Researcher: The target is inhibitor of trypsin and Hageman factor, from Lamiales: MLIYFLSTCINICTLTGKKYKSEWPELVGLPGPQCKATIERDNPTVVVVLVPPPGWIDRDFCCNRVYVFLDDGGLCLFAPKLG

The starting antibody Fv, numbered sequentially along each chain, is: VH: QVQLVQSGAEVKKPGSSVKVSCKASGGTFDSQPIGWVRQAPGQGLEWVGSVVLVNGRTNYARKFQGRVTITADKSSNIAYMELTSLRFEDTAVYYCARRLVIFDPSGRGIYPRFGWVWGQGTTVTVSS VL: QSALTQPPSASGSPGQSVTISCTGTYNDVRNFNYVSWYQQHAGKVPKLMIFEVSKRPSGVPDRFSGSKSGNTASLTVSGLQAEDEADYYCSSRASDKNLWVFGGGTKLTVL

Folding the sequences together gives this model.
């Protein structure tokens, strides 16, 4: 049985009184899998989506998602942040 | 337009150190690395290392581990390369280069393209 | 030993085509889909001619073309002109870091 775990997009970021880390400039230049592990540890409310070139993203804004754009070597290209 | 301007030529003695600067100007701030490449007279290009401007993360070629320190001051957009325990074979032109990312979104796609812009070079001469 | 092997020299007559090879070792090349080629005239900074194996930056004539087969990338200069006389370097990512390598370079002579 193939099980897909899909995150429901949450577009209202202020529903909780607890604030988590939302931006990771320190991860630029690190491998995608390492970025995913670090981000999901720092913010347990998000799922990381790795985006190698060329790639597709959803146009919506999700408070429970972090895109990690990867360069040609699989390294984090831009500072990851919520959205 | 991104430009890279390097510090001037240096003459150094064996055993000393040199610190070359590379100022990036023009264009937009981004998180792409500044790299350092050298070329000894009559020789090929040789990668020294890199630094990511936004967070200071470095990577050094194995040949230079232990003798090179590459740093960045993101507030001024200056990268530095310091090479210590200089030897005669360290005589070379030292180039900085900055990776460019051309971000070209289309519909739902993200299609970065990668290139490099080079500084003018800094001649370092190691002589007694 | 360089991780990228190029012939030390190549030559051709005006109007001919010349191909320069760049062969990577399995152990040191992260992803050969991102090979770049640089042209360097004596005393000048290197100029990017080809990136991502076969793509040309704006301003590079279409007589410069790139390709690959397996672990060998090739730069082809067709319609050879005197100003094409230069050193040519291939470059690729050395590992899963922000670190690259160059080939040893090929001196192209126009006869």
């Amino acid at each position: 049985m193939l099980i897909y775990f899909l995150s429901t997009c949450i577009n209202i970021c202020t529903l909780t009184g607890k604030k988590y880390k939302s931006e990771w400039p320190e991860l630029v230049g690190l491998p995608g899998p390492q970025c995913k592990a670090t981000i999901e540890r720092d913010n347990p409310t998000v799922v990381v989506v790795l985006v190698p070139p060329p790639g597709w993203i959803d146009r919506d804004f999700c408070c429970n998602r972090v895109y990690v754009f990867l360069d040609d070597g699989g390294l984090c290209l831009f500072a990851p942040k919520l959205g | 337009q991104v430009q890279l301007v390097q510090s001037g030529a240096e003459v150094k003695k064996p055993g000393s150190s040199v610190k070359v600067s590379c100022k990036a100007s023009g264009g937009t701030f981004d998180s792409q690395p500044i790299g350092w490449v050298r070329q000894a007279p009559g020789q090929g290009l040789e990668w020294v290392g890199s630094v990511v401007l936004v967070n200071g993360r470095t990577n050094y070629a194995r040949k230079f581990q232990g003798r090179v320190t590459i740093t960045a001051d993101k507030s001024s957009n200056i990268a530095y390369m310091e090479l210590t325990s200089l030897r005669f074979e360290d005589t070379a032109v030292y180039y900085c280069a900055r990776r460019l990312v051309i971000f070209d979104p289309s519909g739902r796609g993200i299609y970065p393209r990668f290139g490099w812009v080079w500084g003018q070079g800094t001649t370092v001469t190691v002589s007694s | 030993q360089s991780a990228l092997t190029q012939p030390p020299s190549a030559s051709g007559s005006p109007g001919q085509s010349v191909t320069i090879s760049c062969t990577g070792t399995y152990n040191d090349v992260r992803n050969f889909n991102y090979v770049s080629w640089y042209q360097q005239h004596a005393g000048k900074v290197p100029k990017l001619m080809i990136f991502e194996v076969s793509k040309r930056p704006s301003g590079v004539p279409d007589r410069f073309s790139g390709s690959k087969s397996g672990n060998t990338a090739s730069l082809t200069v067709s319609g050879l002109q005197a100003e094409d006389e230069a050193d040519y370097y291939c470059s690729s990512r050395a590992s899963d870091k922000n670190l690259w390598v160059f080939g040893g370079g090929t001196k192209l002579t126009v006869l």

Modeller: All structures and binding effects here are computed predictions, not experimental measurements.

Researcher: What does heavy-chain F114L + light-chain R93S do? F114 lies against target D71, D72 and L77, while R93 forms salt bridges with both aspartates and touches G73.

Modeller: It ranks far worse than the start, with no reliable pose. Losing a positive charge and an aromatic ring probably undermines the hold on this acidic patch.

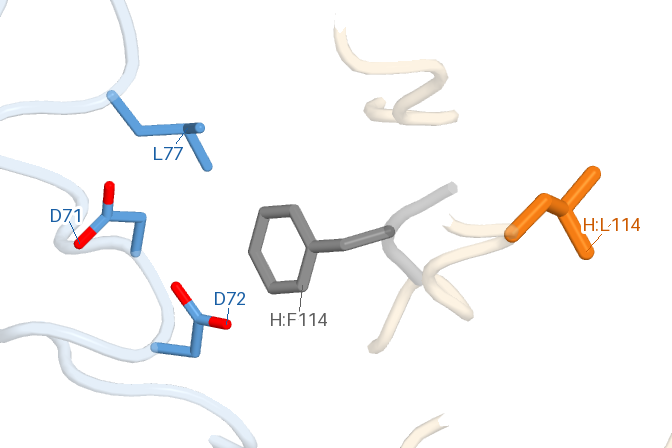
Heavy-chain F114L overlaid on the earlier pose by target D71, D72 and L77, with the old side chain gray, the new orange and the target blue. The close-ups each come from a single predicted structure, whose polar contacts are dashed; a bond that most other predictions lack is treated as absent in the text.

Researcher: And heavy-chain R57K + Y111S? R57 hydrogen-bonds to the target backbone at E26 and V28 and contacts G29 and L30; Y111 rests on target P54.

Modeller: The pair is predicted to weaken binding greatly, and placement becomes uncertain. Lysine lacks arginine's branched hydrogen-bonding head, and serine has no ring to lay against proline. Either could matter.

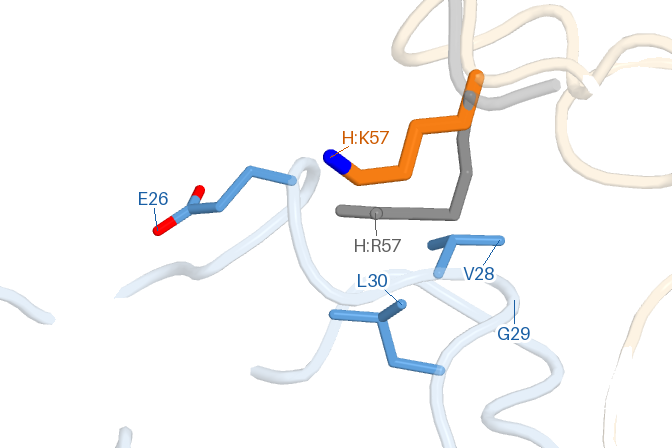
Heavy-chain R57K near target E26, V28, G29 and L30.

Researcher: What about heavy-chain V54L + G109R? V54 contacts target V28, and G109 only grazes target G55 and W56.

Modeller: This design ranks better and becomes the running best. L54 reaches target P25 as well as V28, and R109 lies against W56. Light-chain N31 gains a hydrogen bond to target D72's backbone, while heavy-chain V101 leaves target L77. Both longer side chains may help by covering more nonpolar surface.

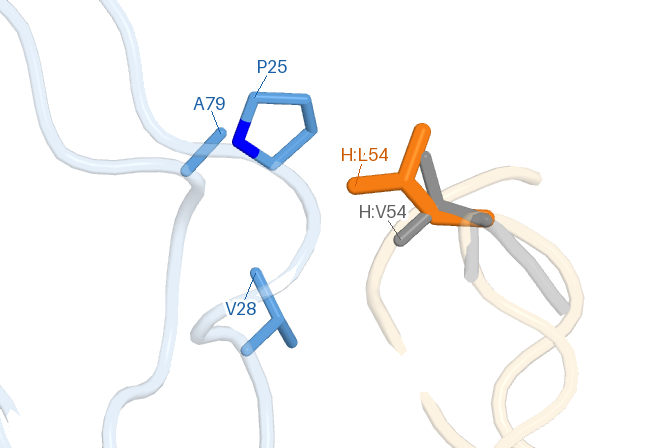
Heavy-chain V54L near target P25, V28 and A79.

Researcher: How does heavy-chain Q32I + light-chain D96P fare? Q32 hydrogen-bonds to target L77's backbone; D96 brushes target G73 and L75.

Modeller: It ranks far worse than the running best and yields no dependable pose. Isoleucine's side chain cannot hydrogen-bond, and proline could strain the light-chain loop, so either may be responsible.

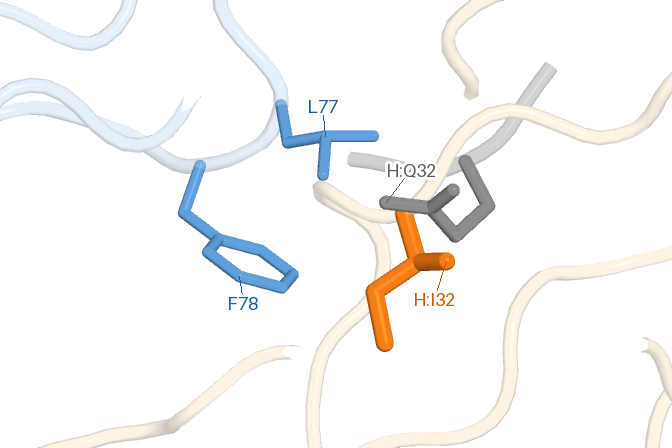
Heavy-chain Q32I near target L77 and F78.

Researcher: Suppose the design is heavy-chain V52I + light-chain D96P. V52 now just skims target V28, and D96 skims G73 and L75.

Modeller: Predicted binding is about unchanged, so the running best stays. I52 settles against V28, heavy-chain F29 meets target F78, and P96 remains peripheral. Proline seems tolerable here, which points to Q32I in the previous design.

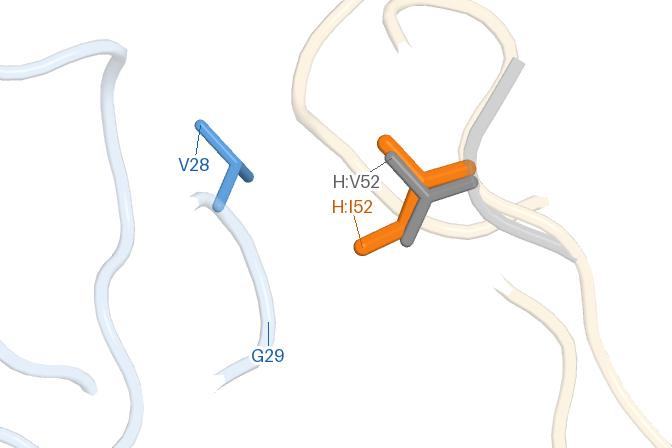
Heavy-chain V52I near target V28 and G29.

Researcher: Take heavy-chain Q32D + N55S. Q32 bonds to target L77's backbone; N55 bonds to the backbone of target P25 and V28 and touches E26.

Modeller: Binding is predicted to weaken sharply, without a trustworthy pose. Aspartate cannot donate a hydrogen bond as glutamine does, and serine may be too short to replace asparagine.

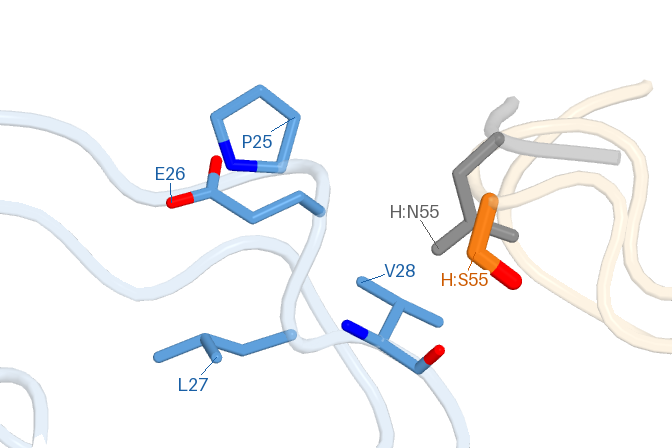
Heavy-chain N55S overlaid on the earlier pose by target P25, E26, L27 and V28.

Researcher: What happens with heavy-chain V52I + P105I? V52 has marginal contact with target V28, and P105 has no consistent target contact.

Modeller: The design ranks better and takes over as the running best. I52 again meets V28, while I105 finds no lasting partner. Heavy-chain I110 loses target F69, and light-chain N31 loses its bond. Since V52I brought no gain alongside D96P, a change in loop flexibility from P105I may contribute, but the contacts don't settle it.

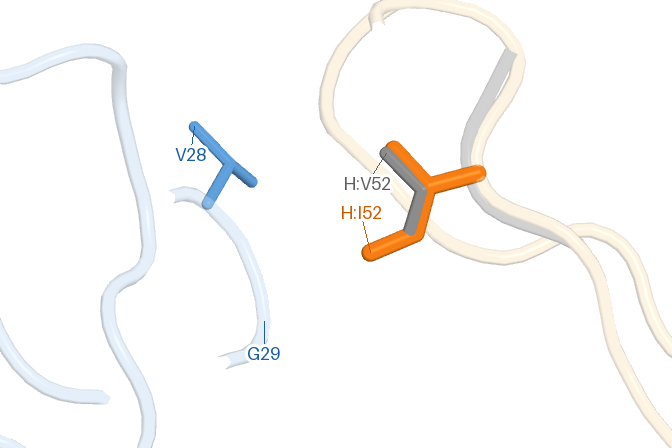
Heavy-chain V52I beside target V28 and G29.

Researcher: And heavy-chain I52N + light-chain Y34M? I52 sits against target V28, and Y34 against target D72.

Modeller: That ranks far worse, and its position on the target is unresolved. Polar asparagine probably suits the valine poorly, and methionine gives up tyrosine's flat ring.

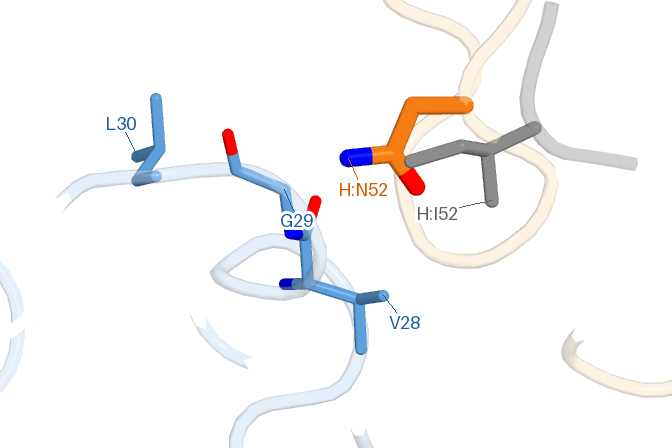
Heavy-chain I52N overlaid on the earlier pose by target V28, G29 and L30.

Researcher: How about heavy-chain R108F + F114R? R108 leans on target W56; F114 covers target D71, D72 and L77.

Modeller: Together they are predicted to weaken binding substantially. F108 touches target R59 and makes a backbone bond with I57, and heavy-chain I110 regains target F69. R114 forms a salt bridge with D72 but loses the ring's packing. Charge pairing may be a poor substitute for that, though R108F could also cost.

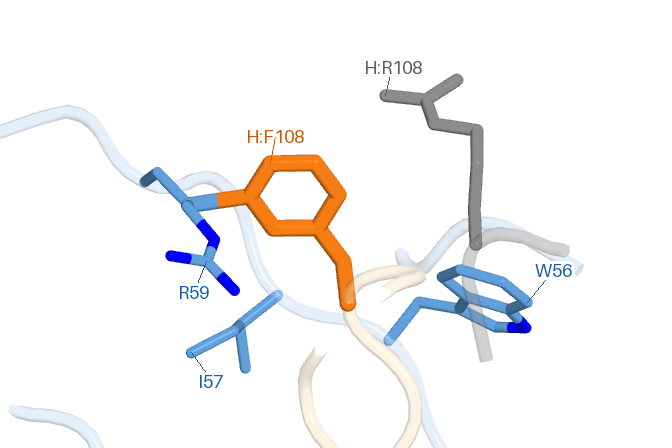
Heavy-chain R108F near target W56, I57 and R59, with the old binder overlaid on the new pose.

Researcher: Consider heavy-chain N55D + light-chain N98S. N55 bonds to the backbone of target P25 and V28; N98 lightly touches target G29, D71 and L75.

Modeller: It ranks far worse, with no credible pose. Aspartate removes a hydrogen-bond donor and puts negative charge near target E26, making it the likelier cause, though the swaps aren't separated.

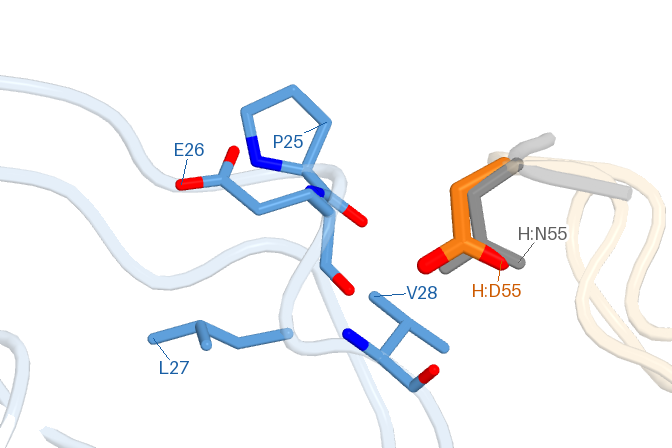
Heavy-chain N55D overlaid on the earlier pose by target P25, E26, L27 and V28.

Researcher: What of heavy-chain Y111S + light-chain Y34H? Y111 rests on target P54, and Y34 on target D72.

Modeller: Predicted binding weakens greatly. H34 keeps the D72 contact and heavy-chain G107 gains a backbone bond to target R59, but S111 hardly reaches P54. Both designs with Y111S fare poorly, suggesting the ring matters.

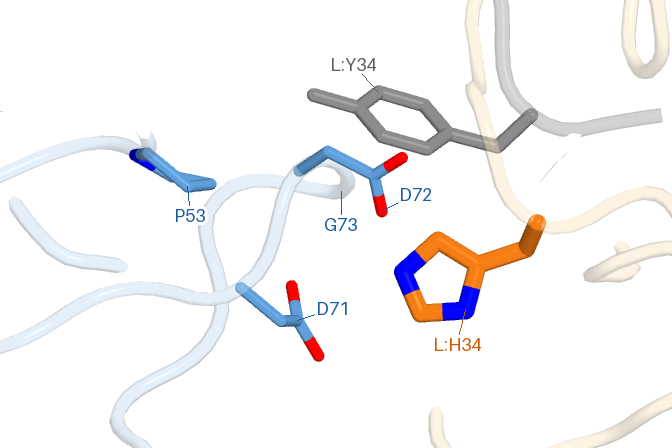
Light-chain Y34H near target P53, D71, D72 and G73.

Researcher: And heavy-chain F103L + D104E? F103 contacts target F78, while D104 has no regular partner on the target.

Modeller: This one ranks better and is the new running best. L103 keeps F78, and E104 makes no persistent contact. Heavy-chain G107 gains the bond to target R59, and heavy-chain Y111 extends to target P53. The loop may seat more snugly, but neither swap can be credited alone.

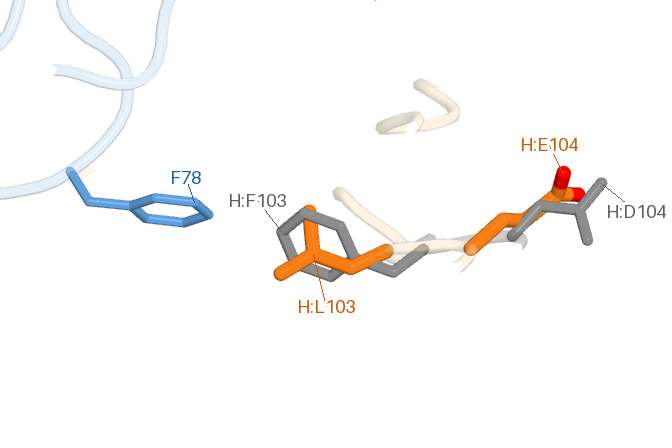
Heavy-chain F103L + D104E near target F78.

Researcher: What comes of heavy-chain S31V + R108L? S31 touches target V28 and bonds to L77's backbone. R108 now contacts target W56 and I57, shares a backbone bond with I57 and forms a salt bridge with D58.

Modeller: The design ranks far worse. V31 loses the hydrogen bond and only grazes its neighbours, and heavy-chain Y111 loses target P53. L108 keeps W56 and the backbone bond and touches R59, but cannot pair with D58. The lost polar interactions probably explain the drop.

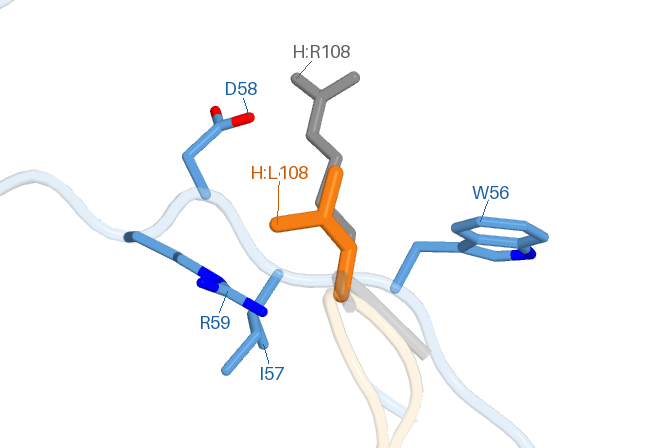
Heavy-chain R108L near target W56, I57, D58 and R59.

Researcher: How does heavy-chain R99I + L103F compare? R99 lies against target D71 and forms salt bridges with D71 and D72; L103 contacts target F78.

Modeller: A large weakening of binding is predicted, and no convincing pose emerges. Earlier designs accommodated F103, so removing R99's charge from the acidic pair is the likely cause.

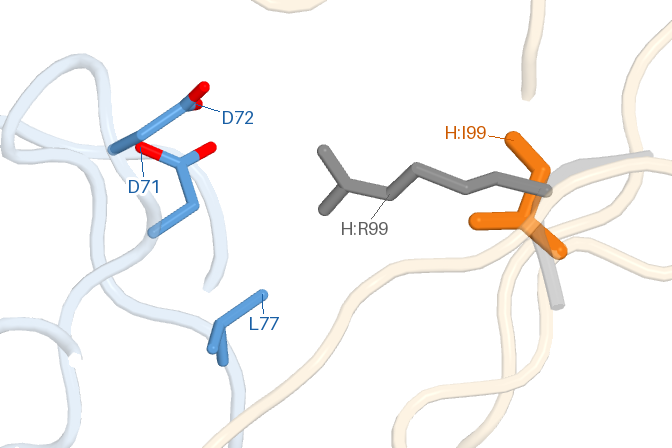
Heavy-chain R99I near target D71, D72 and L77.

Researcher: What about heavy-chain I110D + light-chain Y34W? I110 shares a backbone bond with target G55 and nestles against I57 and F69; Y34 touches target D72.

Modeller: It ranks far worse. W34 adds a bond to D72's backbone and touches G73, but D110 merely brushes G55. Heavy-chain R99, L103 and G107 also lose contacts. A charge probably fits badly on that hydrophobic patch, though tryptophan's bulk may interfere too.

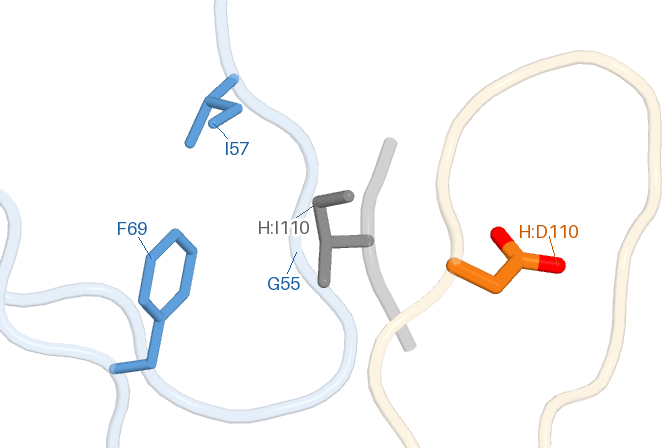
Heavy-chain I110D near target G55, I57 and F69.

Researcher: And heavy-chain G107P + F114Q? G107's backbone bonds to target R59; F114 spans target D71, D72 and L77.

Modeller: These are predicted to weaken binding greatly. Both new residues make only faint contact, and heavy-chain R108 loses W56, its I57 bond and its D58 salt bridge on the target. Proline may distort the loop, while glutamine lacks phenylalanine's broad face.

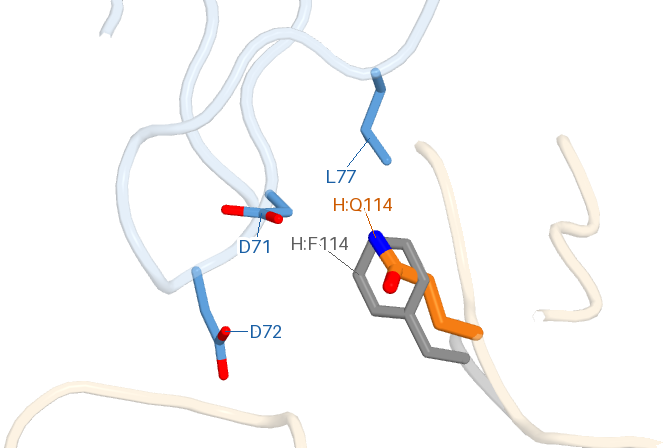
Heavy-chain F114Q near target D71, D72 and L77.

Researcher: What does heavy-chain S31I + P112S do? S31 touches target V28 and bonds to L77's backbone; P112 sits against target P53 and L77.

Modeller: It ranks far worse. I31 touches target F78 instead, and S112 scarcely reaches P53. Heavy-chain F114 picks up P53 as Y111 loses it, and R99 fits less closely against target D71. Losing serine's hydroxyl and proline's rigid ring could both contribute.

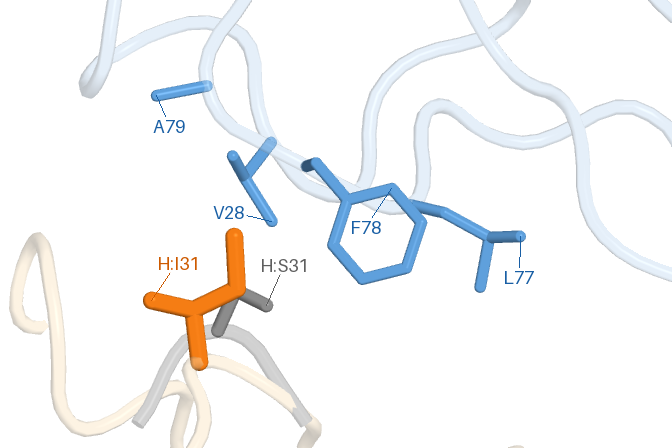
Heavy-chain S31I near target V28, L77, F78 and A79.

Researcher: Which design is best overall, and what does this target want?

Modeller: The best carries heavy-chain V52I + V54L + F103L + D104E + P105I + G109R. It ranks far better than the start, with a confidently predicted interface: VH: QVQLVQSGAEVKKPGSSVKVSCKASGGTFDSQPIGWVRQAPGQGLEWVGSVILLNGRTNYARKFQGRVTITADKSSNIAYMELTSLRFEDTAVYYCARRLVILEISGRRIYPRFGWVWGQGTTVTVSS VL: QSALTQPPSASGSPGQSVTISCTGTYNDVRNFNYVSWYQQHAGKVPKLMIFEVSKRPSGVPDRFSGSKSGNTASLTVSGLQAEDEADYYCSSRASDKNLWVFGGGTKLTVL

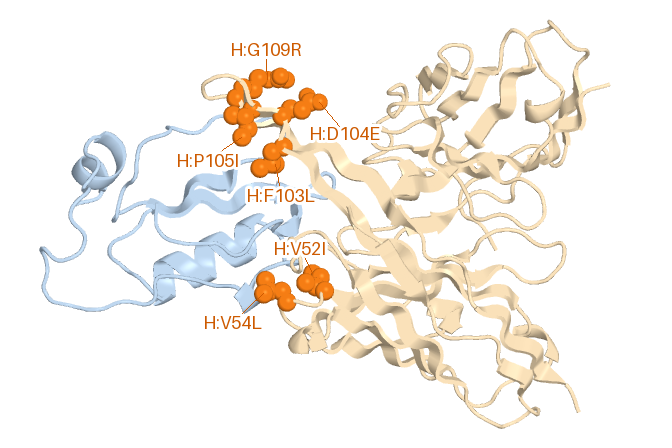
The final complex, with the target pale blue, the binder pale orange and changed side chains as orange spheres.

Modeller: The predictions favor positive charge at heavy-chain R99 and light-chain R93 facing target D71 and D72, flanked by aromatic heavy-chain F114 and light-chain Y34. They favor neutral polar heavy-chain S31, Q32 and N55, plus R57, for hydrogen bonds to the target's backbone.

Nonpolar heavy-chain I52, L54 and L103 suit target V28, P25 and F78. Along the target's P53 to R59 loop, the preferred heavy-chain residues are flexible G107, arginines at 108 and 109, hydrophobic I110, and the rings of Y111 and P112.

Because swaps came in pairs, individual roles remain inferences. The predictions argue against removing the charge facing the aspartates, replacing hydrogen-bond donors with greasy or acidic side chains, and putting polar residues on the hydrophobic contacts.